Mutating a minibinder against a Pedobacter DUF2004 protein

The target is a DUF2004 domain-containing protein from Pedobacter.

Target sequence: MITLNFEMYHCSTTQPVKVHINIDDEFWFTSIDGNFKGSFVVDKNDPIGYSTEDAELKEYLEGIGMYLRDNDAKHHLADLLMKKYGDNLKAFQFTNNDILELVADEDTDIEEFGACIKDHIYDDVAFESKLSVVLSKEGDDYTVDFDIN

Starting binder sequence: QTKEEALEKFIENVERMVKRRLEREGREKLTDEEYEEVAEKMGKIGVETVGLDSEEIFKRAFRNR

Predicted starting complex, target first:
Amino acid sequence: MITLNFEMYHCSTTQPVKVHINIDDEFWFTSIDGNFKGSFVVDKNDPIGYSTEDAELKEYLEGIGMYLRDNDAKHHLADLLMKKYGDNLKAFQFTNNDILELVADEDTDIEEFGACIKDHIYDDVAFESKLSVVLSKEGDDYTVDFDIN
Amino acid sequence: QTKEEALEKFIENVERMVKRRLEREGREKLTDEEYEEVAEKMGKIGVETVGLDSEEIFKRAFRNR
């Protein structure tokens, strides 16, 4: 079972709604602000990319779809970085949708490496939302941070 | 949304999942073992989502199968 938790703005409200999704196989069981609304599925024939038979969930699905596509674009960037800089990068992890942690090997000069990544990263960015990148190396607590967007 | 409304909606979703499987496989019903497997699998989500465990899911969704 995979669980997702995030917030998104819905309608013209000043407060975001809290989205909780439990994924089992093809069904994405969804609660909004602690209220179970139903389930949705991946649907390539739907303009949003997802669909639901639960009327109460339909109004949230565009916002959920936007979040999921944004999250996918950020993960795609992380995969590209691992491919492009595989000689230096050992691992990555998302703390949440807005923070990407990168870990380089212990021999990497992360000040110089971080500057290199920052100078070239916009060639690979396919999202407009903010992403904070936190670069460290194995065996050292020091980090080099920068923001995308 | 009341607790009972959330429980009813969750059970409707479980029933929909089984119905889709039966239609896909050309069957009228699952075996007793298969119903128990679905209830156990859905129980992991149901406890977290609406406070239903696998025994309650079986009773509410699959009783009289």
């Amino acid at each position: 079972m995979i669980t997702l938790n995030f917030e998104m703005y819905h309608c013209s409200t000043t407060q975001p709604v809290k989205v909780h999704i439990n994924i089992d196989d093809e069904f994405w069981f969804t609660s909004i602000d602690g209220n179970f609304k139903g389930s949705f599925v991946v649907d390539k024939n739907d303009p949003i990319g997802y669909s639901t038979e639960d009327a109460e969930l339909k109004e949230y699905l565009e916002g959920i779809g936007m979040y999921l596509r944004d999250n996918d674009a950020k993960h795609h960037l992380a995969d590209l970085l691992m491919k492009k800089y595989g000689d230096n990068l050992k691992a990555f992890q998302f703390t949440n949708n807005d923070i990407l942690e990168l870990v380089a090997d212990e021999d990497t000069d992360i000040e110089e490496f971080g500057a290199c990544i920052k100078d070239h990263i916009y060639d690979d960015v396919a999202f407009e939302s903010k992403l904070s990148v936190v670069l460290s190396k194995e065996g050292d607590d020091y980090t080099v941070d920068f923001d995308i967007n | 949304q009341t607790k009972e409304e959330a429980l009813e909606k969750f059970i409707e979703n479980v029933e929909r999942m089984v119905k889709r499987r039966l239609e896909r496989e050309g069957r009228e019903k699952l075996t007793d073992e298969e119903y128990e497997e679905v209830a156990e699998k859905m129980g992991k989500i149901g406890v977290e989502t609406v406070g239903l465990d696998s025994e309650e899911i079986f009773k509410r969704a699959f009783r009289n199968r």

All structures and binding effects described here are computed predictions, not experimental measurements.

Round 1. The starting binder takes N13→V, K19→R and E48→Q, and predicted affinity is essentially unchanged. On helix 1, valine gives up N13's hydrogen bonds to target S39 but gains contact with the target's F29 and F36 rings, plausibly an even trade. Position 19 makes no steady contact, and Q48, on helix 2, rests against target M1 as the glutamate does. The start remains the running best.

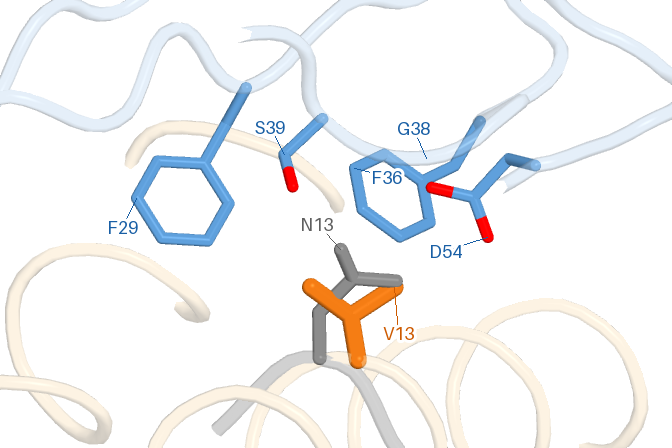
Binder N13→V beside target F29, F36, G38 and S39, with the old side chain gray, the new one orange and target residues blue. These views use one predicted model apiece and draw its polar contacts as dashes; only those that persist from model to model count as bonds in the text.

Round 2. Together, K9→F, R16→E, R20→L and K41→L are predicted to diminish binding sharply. All four original side chains form salt bridges with the target: K9 to E56, R16 to E53 and D54, R20 to E53, and K41 to D24. The variant cannot be placed reliably, but stripping so much positive charge from a binder facing acidic residues is a likely cause.

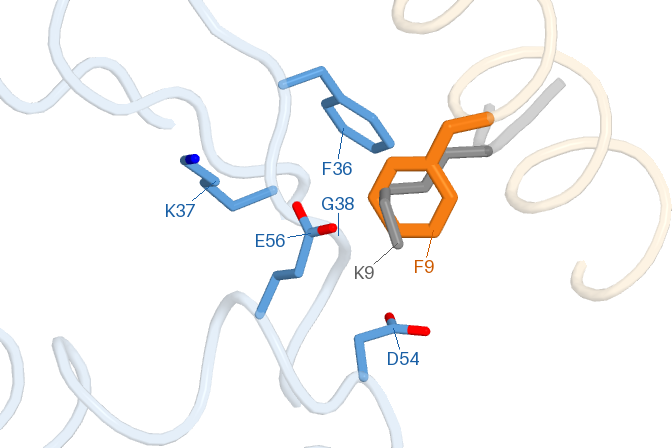
Binder K9→F near target F36, K37, D54 and E56.

Round 3. With F10→Y, N13→Q and R16→Q, predicted affinity is far lower. No dependable complex emerges, so only the old contacts offer clues. Tyrosine would bring a hydroxyl to the nonpolar spot where F10 meets target F29 and F36, Q13 lengthens the hydrogen-bonding partner of target S39, and neutral Q16 cannot form salt bridges.

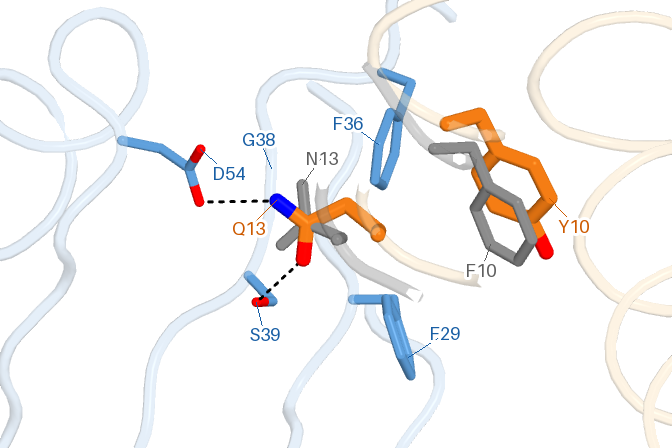
Binder N13→Q and F10→Y with target F29, F36, G38 and S39.

Round 4. The combination Q1→W, K9→E, K41→E and K44→R performs about as well as the running best in silico. The charge reversals put E9 near target D54 and E41 near target D24, replacing two salt bridges with like-charge neighbours. A hydrogen bond from W1 to target E56 and a new bridge from binder R24 to target D25 may compensate, while R44 only grazes target M1. Neither K9 nor K41 looks indispensable, but the mutations are not kept.

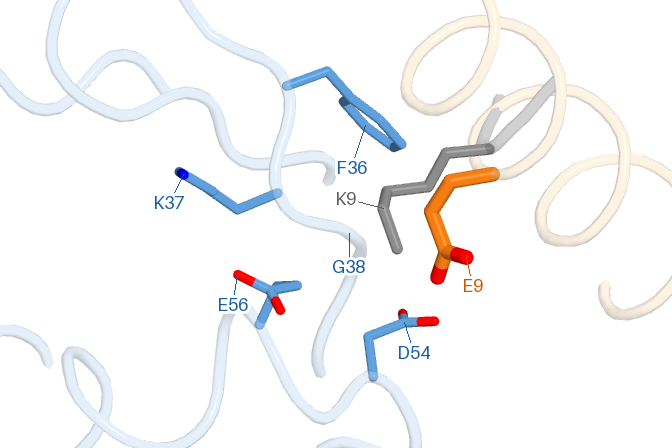
Binder K9→E alongside target F36, K37, D54 and E56.

Round 5. Helix 2 receives K41→Y, M42→R, K44→R and E48→R, and predicted affinity decreases. The new polar contacts look reasonable: Y41 hydrogen-bonds to target D24, R42 bridges to the same aspartate, and R48 reaches target T3. However, M42's packing against target F29 is gone, and exposed polar interactions may not repay that hydrophobic loss.

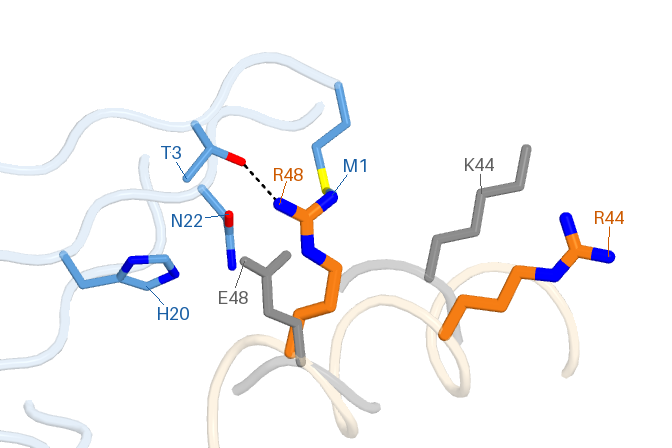
Binder E48→R and K44→R with target M1, T3, H20 and N22.

Round 6. A variant carrying K9→H, I45→W and T49→V underperforms in silico. H9 exchanges the salt bridge to target E56 for a hydrogen bond to target D54, and W45 keeps the isoleucine's partners while adding target N22. Valine resembles threonine in shape but lacks its hydroxyl, so position 49 loses its hydrogen bond to target N22. That may contribute, as may binder Q1's lost packing on target N35 and F36.

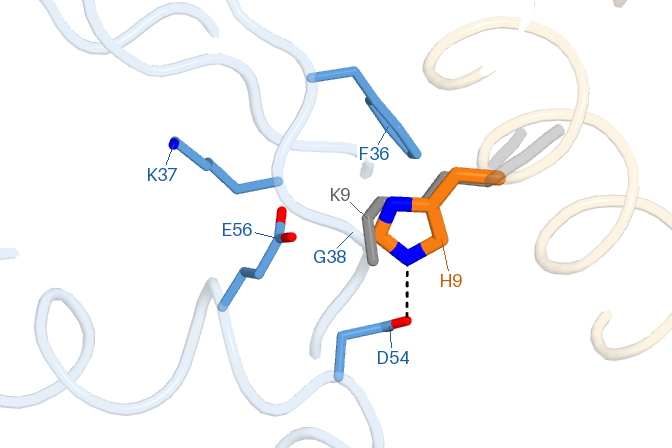
Binder K9→H beside target F36, K37, D54 and E56.

Round 7. The mutations F10→T, R16→Y, M42→T and E48→L are expected to reduce affinity greatly. In the running best, F10 and M42 both lie against target F29, and two short, polar threonines would probably cover that ring poorly. Tyrosine also removes the charge that pairs with target E53 and D54. The variant's own binding mode is uncertain.

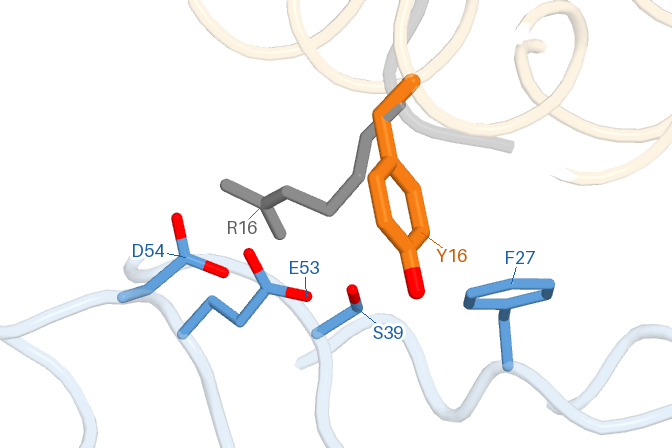
Binder R16→Y, with the variant laid onto the earlier design's pose, near target F27, S39, E53 and D54.

Round 8. After N13→H, M17→A and R20→I, all on helix 1, predicted affinity decreases steeply. H13 seems well accommodated, touching target F29 and F36 and hydrogen-bonding to target S39 and D54. A17 and I20 still meet target F27, although alanine offers less surface and isoleucine cannot bridge to target E53. Those losses only partly explain so large a drop.

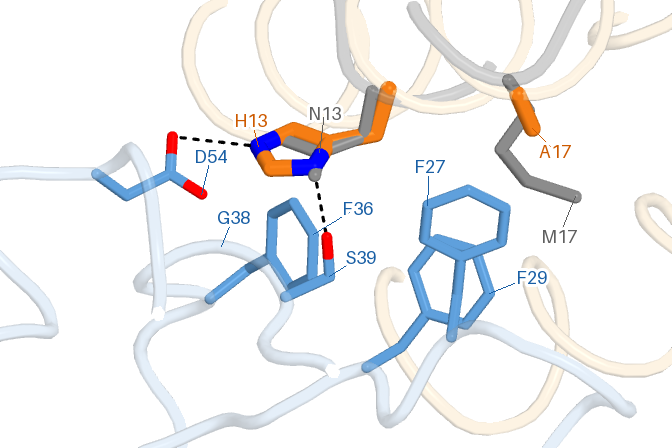
Binder N13→H and M17→A with target F27, F29, F36, S39 and D54.

Round 9. Introducing A6→Y, M17→F, K41→A and I45→R gives a much lower predicted affinity. I45 ordinarily nestles against target M1, D24 and F29, a partly nonpolar site that may suit arginine poorly, and the new rings at 6 and 17 could crowd target F36 and F27. Without a trustworthy structure for the variant, both ideas remain conjecture.

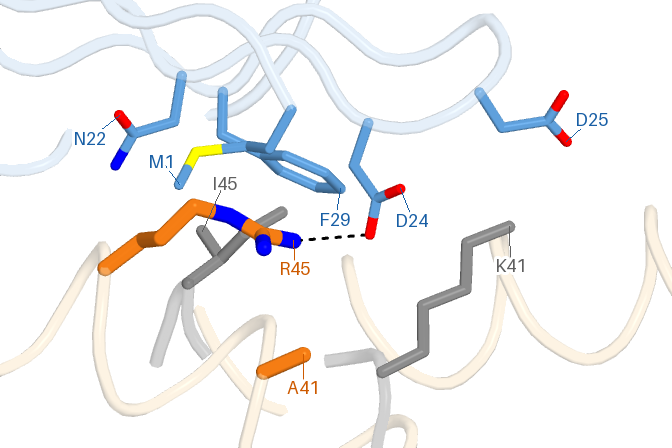
Binder I45→R and K41→A near target M1, N22, D24 and F29.

Round 10. The set Q1→E, R20→K and V50→I is predicted to diminish binding. The two conservative mutations keep their partners, K20 with target F27 and E53, and I50 with target F36. The visible difference is at the binder's N-terminus, where E1 gives up Q1's hold on target N35 and F36 and sits near target E56. Repulsion there is a plausible contributor.

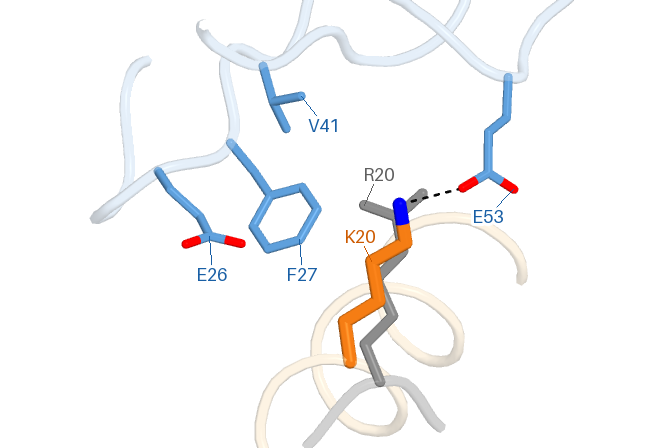
Binder R20→K among target E26, F27, V41 and E53.

Round 11. With K9→F, F10→I and E48→S, the binder underperforms in silico. F9 touches target E56 but cannot form a salt bridge, I10 keeps target F36 but no longer reaches F29, and short S48 lets go of target M1. Binder T49 also shifts its hydrogen bond from target N22 to S31. Thinner packing on both helices may account for the decline.

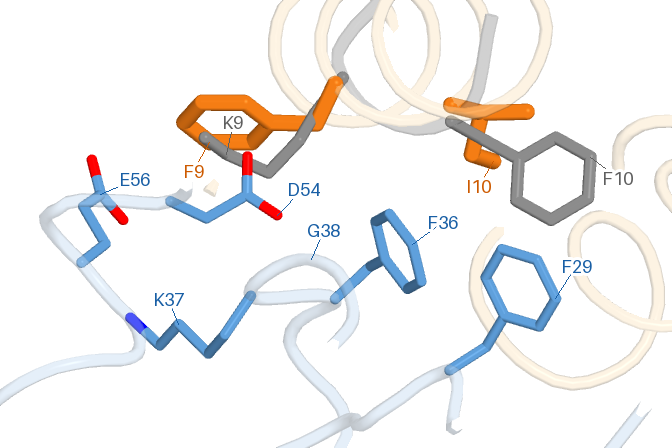
Binder K9→F and F10→I with target F29, F36, K37 and E56.

Round 12. Combining A6→I, F10→V, N13→E and R20→Y is expected to reduce affinity. V10 falls short of target F29, as isoleucine does. E13 retains a hydrogen bond to target S39 but brings negative charge close to target D54, while Y20 swaps the bridge to target E53 for a hydrogen bond to target E26. Both packing and charge matching appear to suffer.

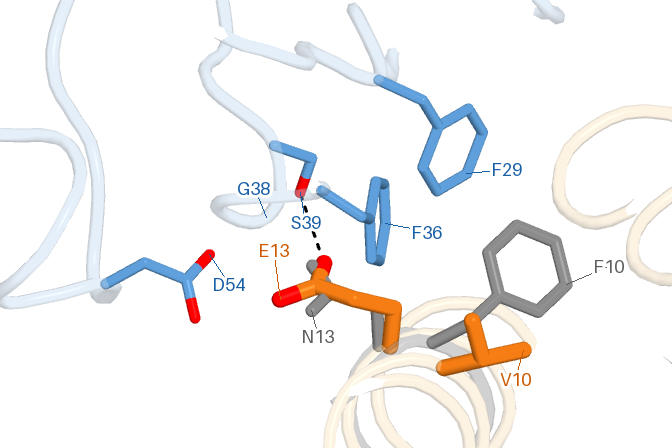
Binder N13→E and F10→V beside target F29, F36, S39 and D54.

Round 13. The mutations V18→I, E48→Q and T49→Q are predicted to boost binding greatly. T49 reaches only target N22 and F36. The longer Q49, whose amide both donates and accepts hydrogen bonds, keeps these partners, bonds to the target backbone at H20, F29 and S31, and lies against target F29 and T30. Q48 moves from target M1 to hydrogen-bond with target H20 and N22, while I18 stays off the interface. Since Q48 forms no such bonds in round 1, the glutamines may cooperate. This becomes the running best, with all three mutations carried forward.

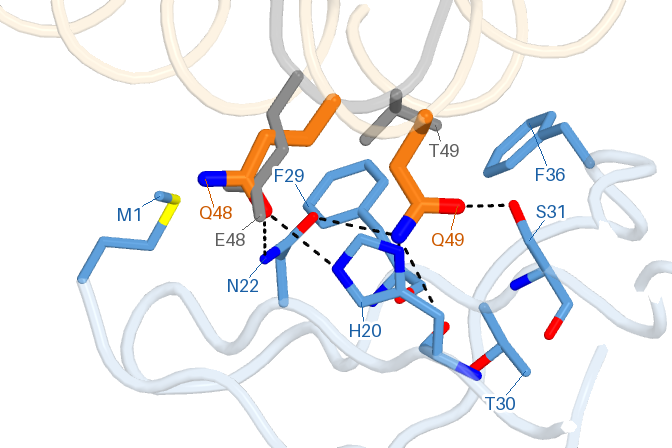
Binder T49→Q and E48→Q with target H20, N22, F29, T30, S31 and F36.

Round 14. Adding K9→L, I11→V and R27→Q leaves predicted affinity about level. Leucine forfeits the bridge to target E56 but still lies along target F36 and K37, adding G38, and binder R24 picks up target D25. Positions 11 and 27 have no lasting target contact. The charge at 9 again seems negotiable, and the running best stands.

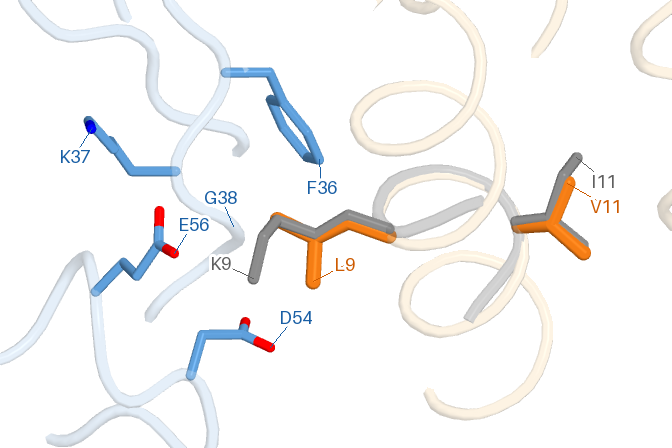
Binder K9→L and I11→V with target F36, K37, G38 and E56.

Round 15. A variant with F10→V, R16→H and Q49→R underperforms by a wide margin in silico. R49 abandons the glutamine's entire hydrogen-bond network and merely brushes target G34, perhaps because arginine is bulkier and its side chain cannot accept hydrogen bonds. Neighbouring Q48 loses its grip on target N22. Helix 1 may share the blame, since V10 misses target F29 and H16 drops the bridge to target D54.

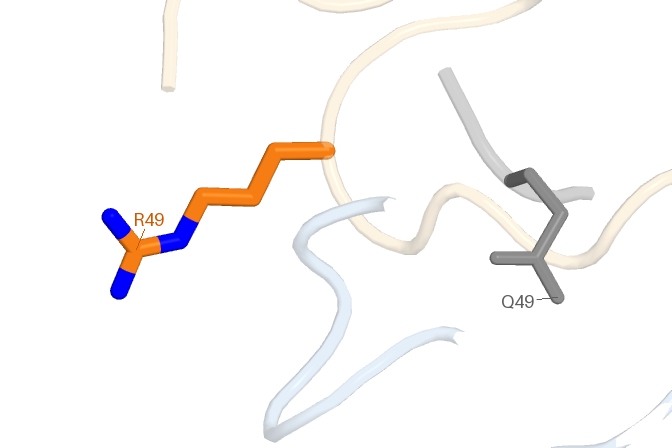
Binder Q49→R, with the old binder laid onto the new pose and no target residue near enough to draw.

Round 16. For F10→M, N13→R and R20→Q, predicted affinity is lower. Even flexible methionine fails to keep F10's contact with target F29. R13 forms a salt bridge to target D54 but surrenders the hydrogen bonds to target S39, and Q20 holds target E53 by a hydrogen bond instead of a charge pair. The new bridge apparently cannot offset these losses.

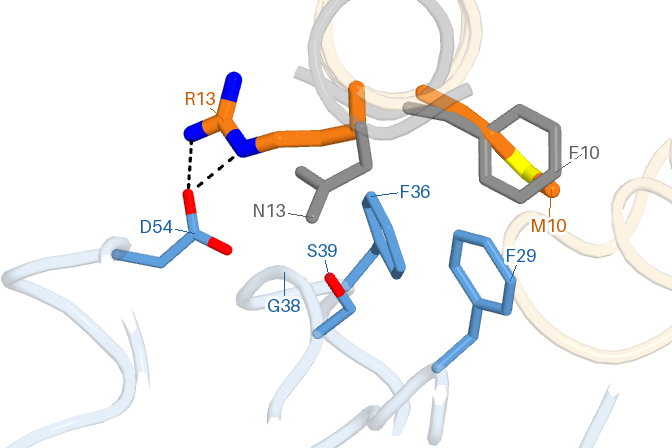
Binder N13→R and F10→M near target F29, F36, S39 and D54.

Round 17. Together, A6→G, N13→V, E25→K and K41→T are expected to enhance affinity. V13 trades hydrogen bonds to target S39 and D54 for nonpolar contact that now includes target F29. Nearby, binder R16 takes up target S39, M17 gains target F29, and R21 bridges to target D24. The other mutated positions make little or no contact. Helix 1 may simply seat better, but valine cannot take sole credit, since it also appears in the neutral round 1. All four mutations join the running best.

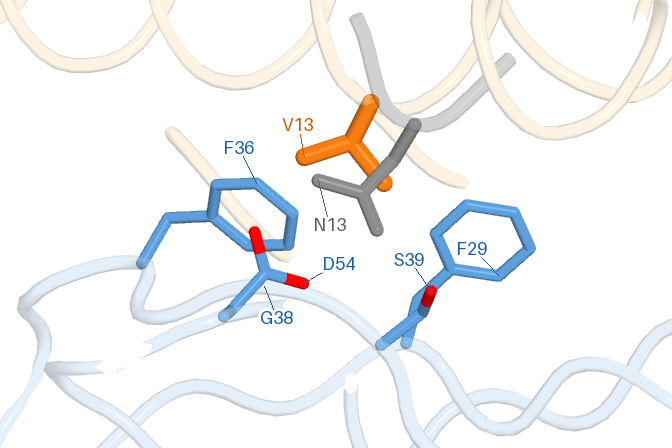
Binder N13→V among target F29, F36, G38, S39 and D54.

The overall best is the round 17 design, which carries A6→G, N13→V, V18→I, E25→K, K41→T, E48→Q and T49→Q. It far outperforms the start in silico, and its interface is modelled with confidence.

Final binder sequence: QTKEEGLEKFIEVVERMIKRRLERKGREKLTDEEYEEVAETMGKIGVQQVGLDSEEIFKRAFRNR

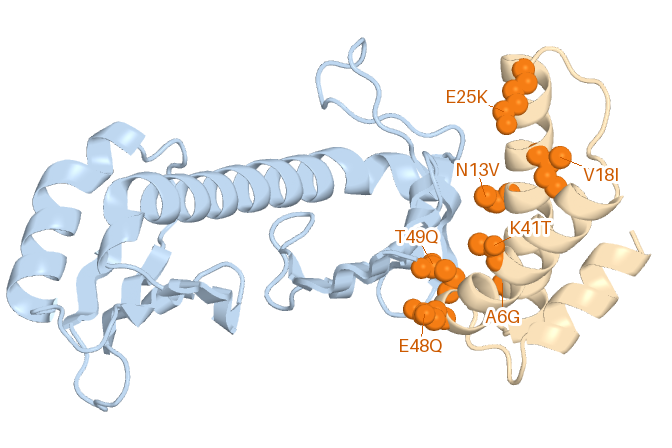
The whole final complex, with the target pale blue, the binder pale orange and side chains that differ from the start as orange spheres.

The predictions favor a binder that covers the target's F27, F29 and F36 with nonpolar side chains, here F10, V13 and M17 on helix 1 and M42 and I45 on helix 2. Phenylalanine is preferred at 10, where it spans target F29 and F36; every variant replacing it has lower predicted affinity. Beside this patch, the models favor glutamines at binder positions 48 and 49, the first bonding to target H20 and N22 and the second to the backbone of the target's strands. They also favor arginines at 16 and 20, facing target E53 and D54, with binder R21 and R24 adding bridges to target D24 and E26. Binder positions 9 and 41 are more forgiving.

Because the mutations always come in groups, each preference is an inference. On that footing, the predictions argue against shrinking the nonpolar residues or making them charged, removing the positive charge at 16 or 20, placing an acid at 13, and exchanging Q49 for arginine.